Nanobody recognition of a bacterial helicase

The target is a helicase from Eubacteriales, and the chain used here may be just one domain of that protein.

Target sequence: MRGIVIDPGAKPELYRLPDTLQELQRFMGGYAQRCPIDNKFAALFYLPQAGQSLPTRHYNGRWFYGRLCLVGWRNARMTDLPMPLAEELLQKFTPVEVTP

Starting nanobody sequence: QVQLQESGGGLVQSGGSLRLSCAASRNILSLLVVGWYRQAPGNQRELVASIYRSGNTGYVDSVKGRFTISRDIAENTVYLQMNSLNPEDTAVYYCKGIEREGDRLLEYWGKGTQVTVSS

The predicted pose of the binder on its target:
């Protein structure tokens, strides 16, 4: 499944991600939750327990920590991230964020 | 595997200063981020400050304006300058590094250095 991985201190990278939530959680290193983003055809997955780790990005007024994944989202399911949207999101998350 | 070694801890009076060092066994630019944590007895480790590979820095509110994180790339060392210390800063200070290896994030911890601030 085409998606994006964003690690603390790293630029976002286009990635072949697992296409089940169970496998995606293993790739991310823990229980993952979905955060809706400004495009309904994509979703941000994050680790809610990573708040004691290192900060990764600020988005929509909140800080996210640890490994983040962006995937396509349709009909309440993970999908391939469409390439035009992937290119937009790669640019949007390219700046490495600093903590507040 | 990266080894991290802290030094520079000790006993200091309230209002004093200390500089901690975290020496890395390999090029520190192989690490995506290096952070300083501290742990007082009976408490969880807490993040204090971080420096990203890009050079950008971050601090928790309790140390902003008093602590400065920096690095010397040529010496493979990250520093924590601690000013205006108070007894609440008493803890073991650890450095942590994060490296990406393939699909995995690897975490490395130093052994820690004791900082004791007397009144």
């Amino acid at each position: 499944m085409r998606g994006i991985v964003i690690d603390p201190g790293a630029k976002p990278e286009l990635y072949r991600l697992p296409d089940t939530l169970q496998e995606l959680q293993r790739f991310m290193g823990g229980y993952a939750q979905r955060c809706p983003i400004d495009n309904k055809f994509a979703a941000l997955f994050y680790l809610p327990q990573a708040g004691q780790s290192l900060p990764t990005r600020h988005y929509n007024g909140r800080w996210f920590y640890g490994r983040l994944c962006l995937v396509g989202w349709r009909n309440a399911r993970m999908t391939d991230l469409p390439m035009p949207l992937a290119e937009e999101l790669l640019q949007k998350f390219t700046p490495v964020e600093v903590t507040p | 595997q990266v080894q991290l070694q802290e030094s520079g801890g000790g006993l200091v009076q309230s209002g004093g200063s200390l500089r901690l060092s975290c020496a890395a066994s390999r090029n520190i630019l192989s690490l995506l981020v290096v952070g300083w944590y501290r742990q007082a007895p009976g408490n969880q480790r807490e993040l204090v400050a971080s420096i990203y590979r890009s050079g950008n820095t971050g601090y928790v509110d309790s140390v902003k304006g008093r602590f400065t994180i920096s690095r010397d790339i040529a010496e493979n060392t990250v520093y924590l300058q601690m000013n205006s210390l108070n007894p609440e800063d008493t803890a073991v200070y650890y450095c942590k590094g994060i490296e990406r290896e393939g699909d995995r994030l690897l975490e490395y911890w130093g052994k820690g250095t004791q900082v004791t601030v007397s009144s």

The site is made largely of loops and strands. On the target, D7, P8, G9 and A10 form one loop, with E13, Y15, F27 and R67 nearby, while Q52, S53, L54 and P55 form another, close to W63 and V96. The binder is a nanobody, numbered sequentially along its chain and not by an antibody convention. All structures and changes in binding described here are computer predictions, not laboratory measurements. Each variant is built on the running best, initially the starting sequence, and compared with it.

The first variant is L32R, in CDR1, where the binder's leucine rests against target A10. Predicted affinity is essentially unchanged, and the starting sequence remains the running best. The arginine keeps the A10 contact and adds a salt bridge to target D7. An exposed ion pair may gain little once its partners give up water and mobility.

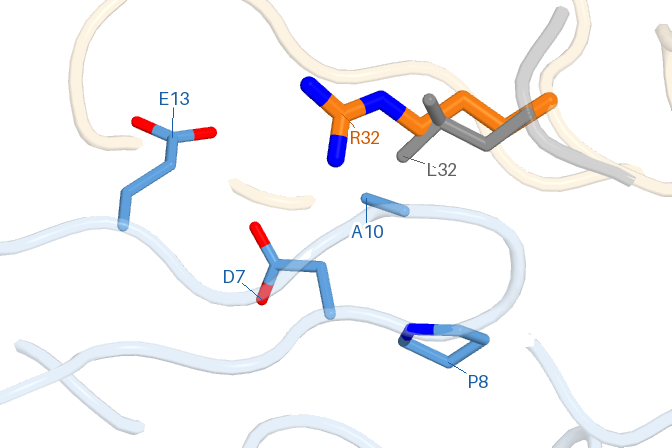
L32R, with the old side chain in gray, the new one in orange, and target D7, P8, A10 and E13 in blue. The close-ups each come from a single predicted structure, whose polar contacts are dashed; some don't hold up in repeat predictions, and the text doesn't count them.

K96Q alters a lysine at the base of CDR3 that only grazes target S53. The variant underperforms in silico and is set aside. No reliable bound arrangement emerges, so the contacts cannot explain the loss, though the lysine's charge or reach may matter.

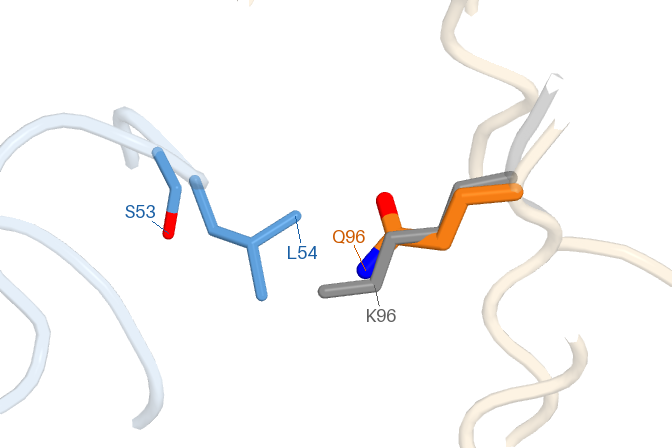
K96Q beside target S53 and L54.

I98L, also in CDR3, replaces an isoleucine that lies against target L54. Predicted affinity is higher, and the variant becomes the running best. Leucine retains L54 and also reaches target P8. The two side chains are isomers, so the gain probably comes from shape: branching one carbon farther from the backbone lets this residue touch both target loops.

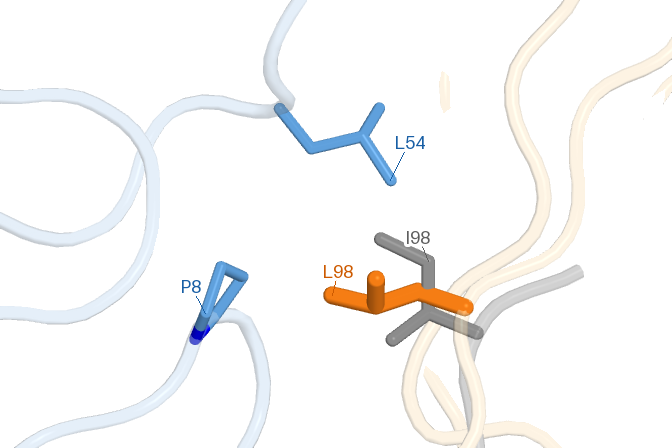
I98L with target P8 and L54.

In CDR2, S50W replaces a serine that makes only marginal contact with target L54 and T99. This variant outperforms the running best by a wide margin in silico and takes its place. The tryptophan lies against target P55 and W63, while binder L32 gains contact with target G9 and binder K96 with target L54. Proline and aromatic rings are good partners for an indole, which likely covers nonpolar surface that serine could not reach.

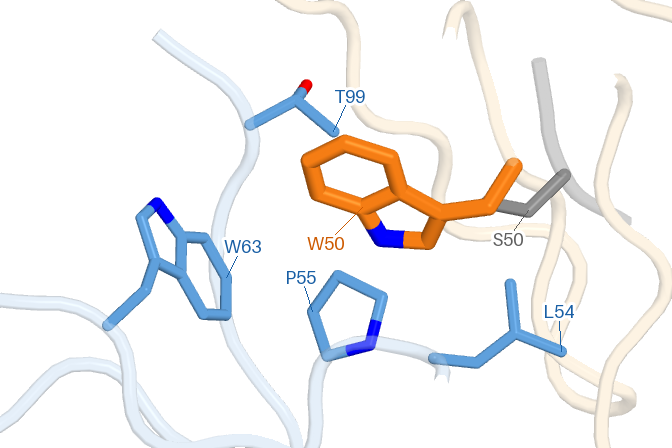
S50W among target L54, P55, W63 and T99.

Y52S changes a nearby CDR2 tyrosine that contacts target G9, P55 and E97 and hydrogen bonds to the P55 backbone. Predicted affinity is lower, so the tyrosine stays. Serine barely reaches G9, and binder L32 loses its own contact with that glycine. Although serine also has a hydroxyl, it appears too short to replace either the hydrogen bond or the ring's packing.

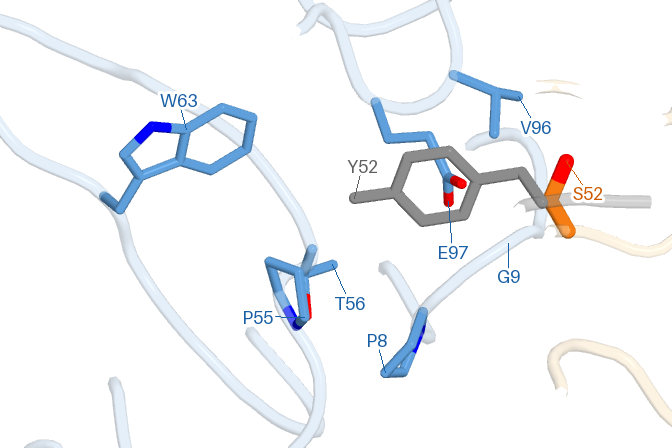
Y52S with target G9, P55, E97 and neighboring residues.

The next variant is L32N/N56S. Binder L32 sits against target G9 and A10, and N56, in CDR2, just brushes target E97. The pair outperforms in silico and is carried forward. N32 hydrogen bonds to the backbone of target P8, whereas S56 has no persistent contact. In CDR3, D103 loses its contacts with target Y15 and F27, and L105 loses target R67. A short amide suits the exposed backbone of a loop and may explain the gain, but the two mutations cannot be credited separately.

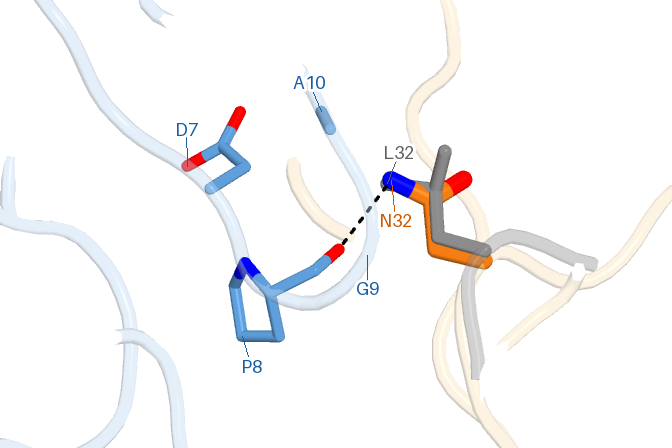
L32N beside target D7, P8, G9 and A10.

N32L/W50S restores two starting residues, replacing the asparagine bonded to the target P8 backbone and the tryptophan lying on target P55 and W63. Predicted affinity is much lower, and the running best stands. L32 returns to target A10, S50 scarcely meets target L54 and V98, and binder Y52 trades its packing on P55 for V98. Binder D103 recovers target Y15 and F27, evidently without compensating. The earlier result at position 50 points to the missing tryptophan, although position 32 may contribute.

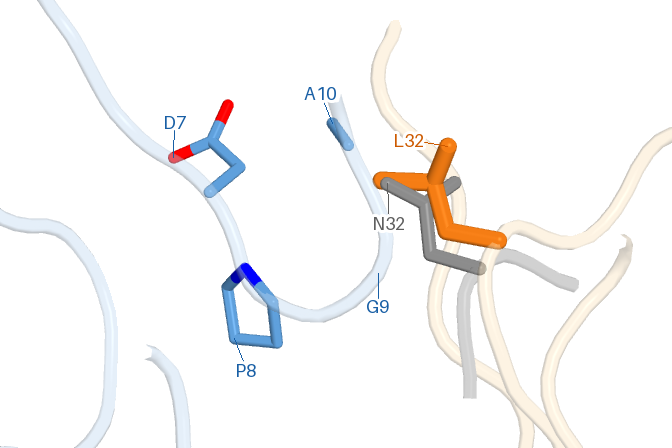
N32L with the target loop from D7 to A10.

V33A/E107D shortens two side chains: a CDR1 valine that contacts target P8 and L54, and a CDR3 glutamate that skims target S53. Predicted affinity is higher, making this the running best. A33 only brushes L54, D107 makes no lasting contact, and binder K96 loses L54. Binder D103 regains target Y15 and F27, however, and binder L105 regains target R67. Smaller side chains may let CDR3 settle differently, but the contacts give no clear explanation, and neither mutation is tested alone.

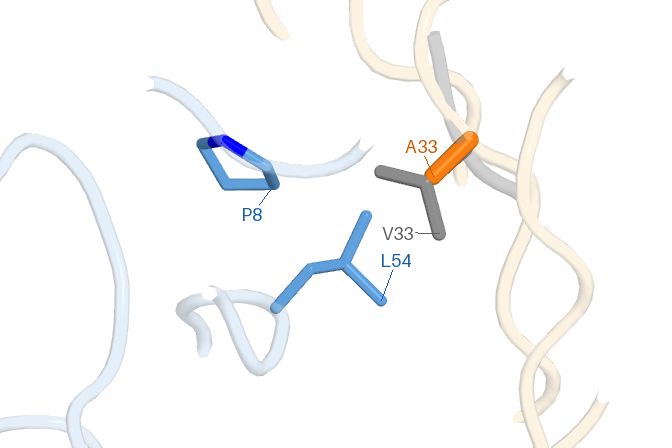
V33A next to target P8 and L54.

W50S/R104N replaces the tryptophan on target P55 and W63 together with a CDR3 arginine at the fringe of target R67. The variant underperforms heavily in silico and is dropped. N104 is as peripheral as the arginine was, and binder R100 gains a hydrogen bond to target Y15. S50 again makes little contact, and binder Y52 again shifts its packing from target P55 to V98. That recurring pattern suggests position 50 is the main cause.

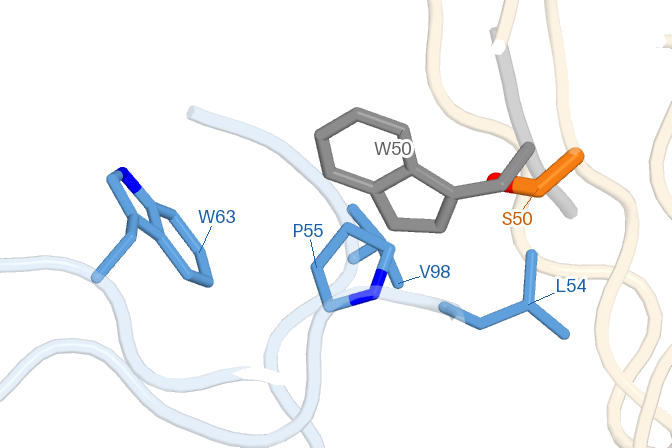
W50S with target L54, P55, W63 and V98.

R100N changes a CDR3 arginine that forms salt bridges with target D7 and E13 while lying near the like charge of target R67. Predicted affinity is lower, and the arginine is kept. Asparagine offers only a hydrogen bond to D7, and binder D103 loses target F27. Pairing with the acidic residues seems to be worth more than relief from the neighboring positive charge.

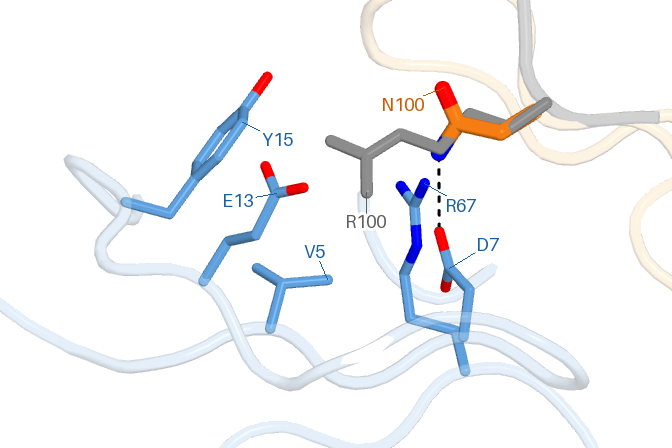
R100N among target D7, E13, Y15 and R67.

In Y52V/L98S, the tyrosine being replaced contacts target P8, G9, P55 and V96 and bonds to the P55 backbone, and the leucine spans target P8 and L54. The variant falls far below the running best in predicted affinity and is not retained. V52 touches only G9 and S98 hardly reaches L54, though binder L105 picks up P8. Both mutations remove links between the target's two loops, so both plausibly contribute.

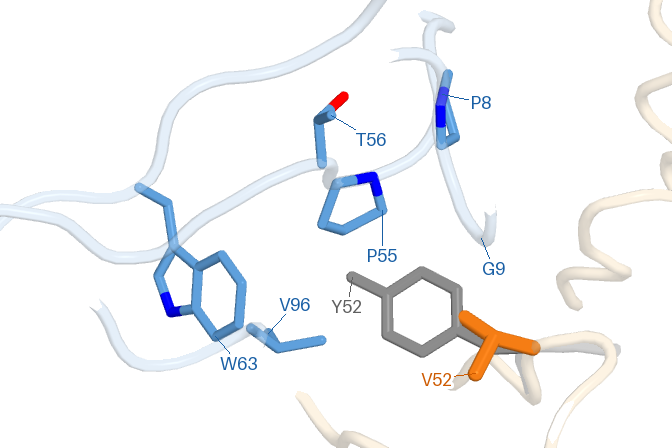
Y52V with target P8, G9, P55, V96 and nearby residues.

G102D places a carboxylate at a CDR3 glycine that has no regular contact with the target. It performs about equally in silico, and the running best is unchanged. The aspartate finds no partner either, which suggests that it faces solvent. Binder D103 loses target Y15 and F27 with no evident penalty, a sign that these contacts are a poor guide to the outcome.

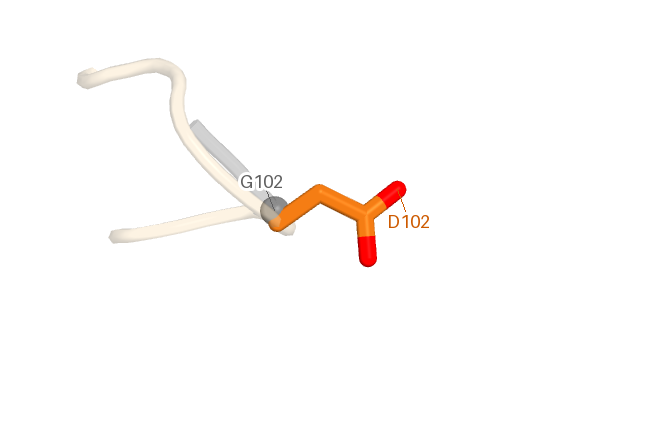
G102D, with no target residue close enough to be drawn.

N32G/A33G removes adjacent CDR1 side chains, the asparagine bonded to the target P8 backbone and the alanine at the edge of target L54. Predicted affinity is far lower, and both mutations are discarded. G32 merely grazes P8 and G9, G33 grazes L54, and binder K96 gains target S53. The hydrogen bond is gone, and consecutive glycines probably also make the loop more flexible and costlier to order. The variant does not separate these effects.

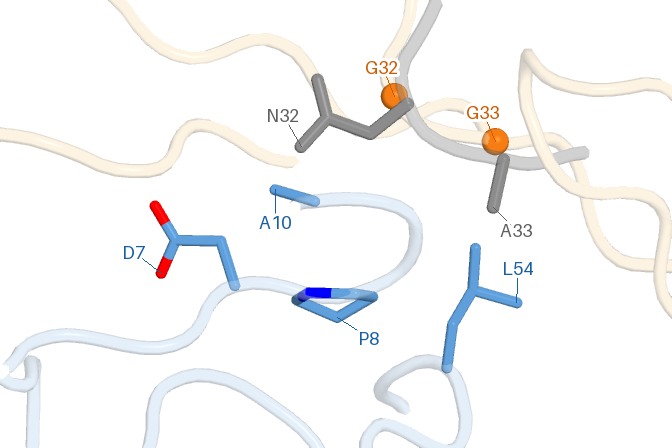
N32G/A33G with target D7, P8, A10 and L54.

W50Y exchanges the indole resting on target P55 and W63 for a phenol. The variant underperforms in silico, so tryptophan remains. Tyrosine contacts target L54 and P55 and hydrogen bonds to the backbone of target V98, but it misses W63, and binder Y52 loses its packing on P8 and P55. The breadth of the ring system appears to count for more here than an added hydrogen bond.

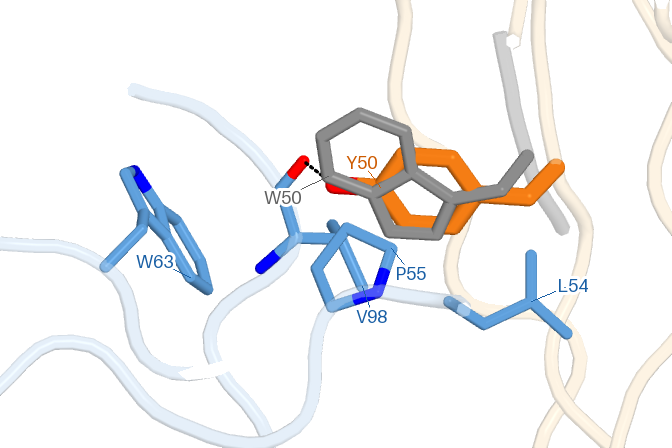
W50Y among target L54, P55, W63 and V98.

W50S by itself takes the same tryptophan away from target P55 and W63. Predicted affinity is much lower, leaving the running best in place. Serine barely meets target L54, and binder Y52 once more exchanges its packing on P55 for target V98. This mutation alone could therefore account for the large losses in both double variants that contain it. The tryptophan probably both covers the target and helps to position Y52.

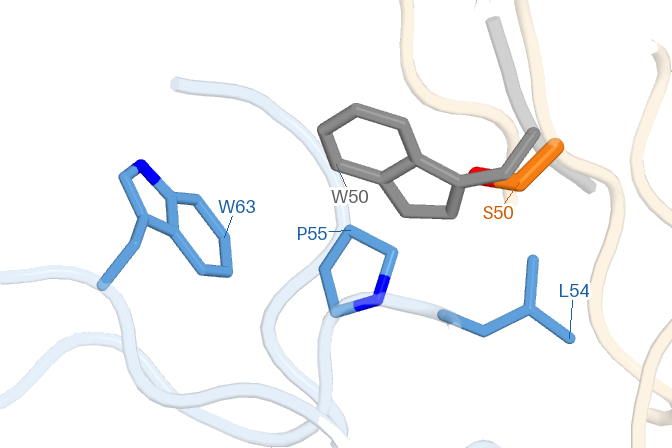
W50S with target L54, P55 and W63.

L105D changes a CDR3 leucine that lies against target D7 and R67. It underperforms by a large margin in silico and is not carried forward. The complex cannot be modelled reliably, so any reason is tentative. Aspartate might seem a partner for R67, but it removes nonpolar packing and would put a negative charge beside D7.

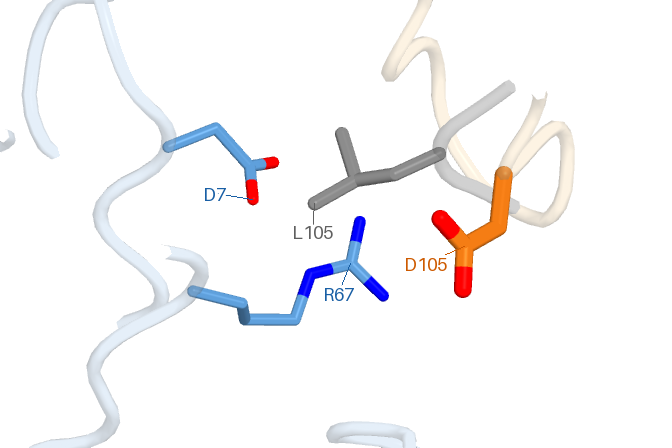
L105D beside target D7 and R67.

L98I/R100E alters the leucine on target P8 and L54 and the arginine paired with target D7 and E13. Predicted affinity is far lower, and neither mutation is kept. I98 holds L54 but loses P8, while E100 gives up the salt bridges and sits against the like charge of D7. Charge repulsion probably adds to poorer packing, consistent with the earlier single mutations at each position.

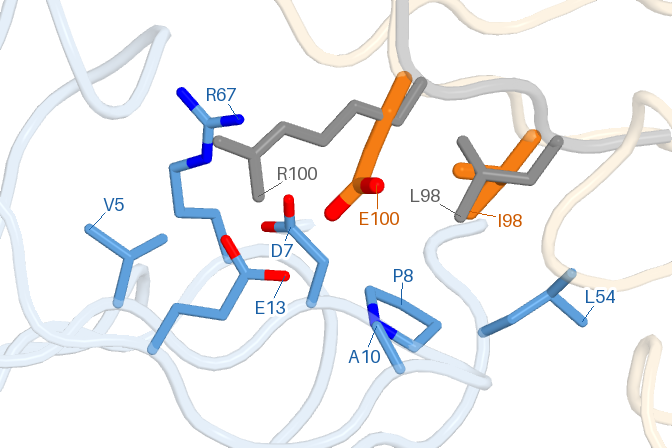
L98I/R100E with target D7, P8, E13, L54, R67 and neighboring residues.

The best design overall carries L32N/V33A/S50W/N56S/I98L/E107D. Its predicted affinity is much higher than that of the starting nanobody, and its interface is modelled with confidence.

Final nanobody sequence: QVQLQESGGGLVQSGGSLRLSCAASRNILSLNAVGWYRQAPGNQRELVAWIYRSGSTGYVDSVKGRFTISRDIAENTVYLQMNSLNPEDTAVYYCKGLEREGDRLLDYWGKGTQVTVSS

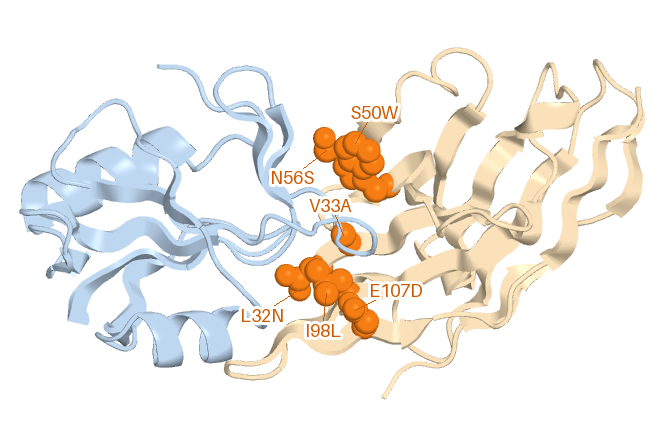
The final complex, with the target in pale blue, the binder in pale orange, and side chains that differ from the start as orange spheres.

The predictions favor a binder that covers both target loops with well-fitted nonpolar side chains. The clearest preference is for tryptophan at binder position 50, against target P55 and W63, where tyrosine does less well and serine much less. Tyrosine at 52 and leucine at 98 link target P8 to P55 and L54, respectively. The nanobody framework completes this surface, with L47 on target P55, W109 on target Q52 and Y37 bonded to the backbone of target Q52 and S53, although no variant tests these positions.

Around target D7, the predictions favor arginine at binder position 100, which also pairs with target E13, and leucine at 105. Lysine is preferred to glutamine at 96 and bonds to the target Q52 backbone in the final model. Asparagine at 32, bonded to the target P8 backbone, and alanine at 33 are supported only as parts of double variants, as are binder S56 and D107, while position 102 tolerates aspartate. The changes to avoid, by these predictions, are small side chains at 50 or 52, paired glycines in CDR1, and acidic residues facing target D7.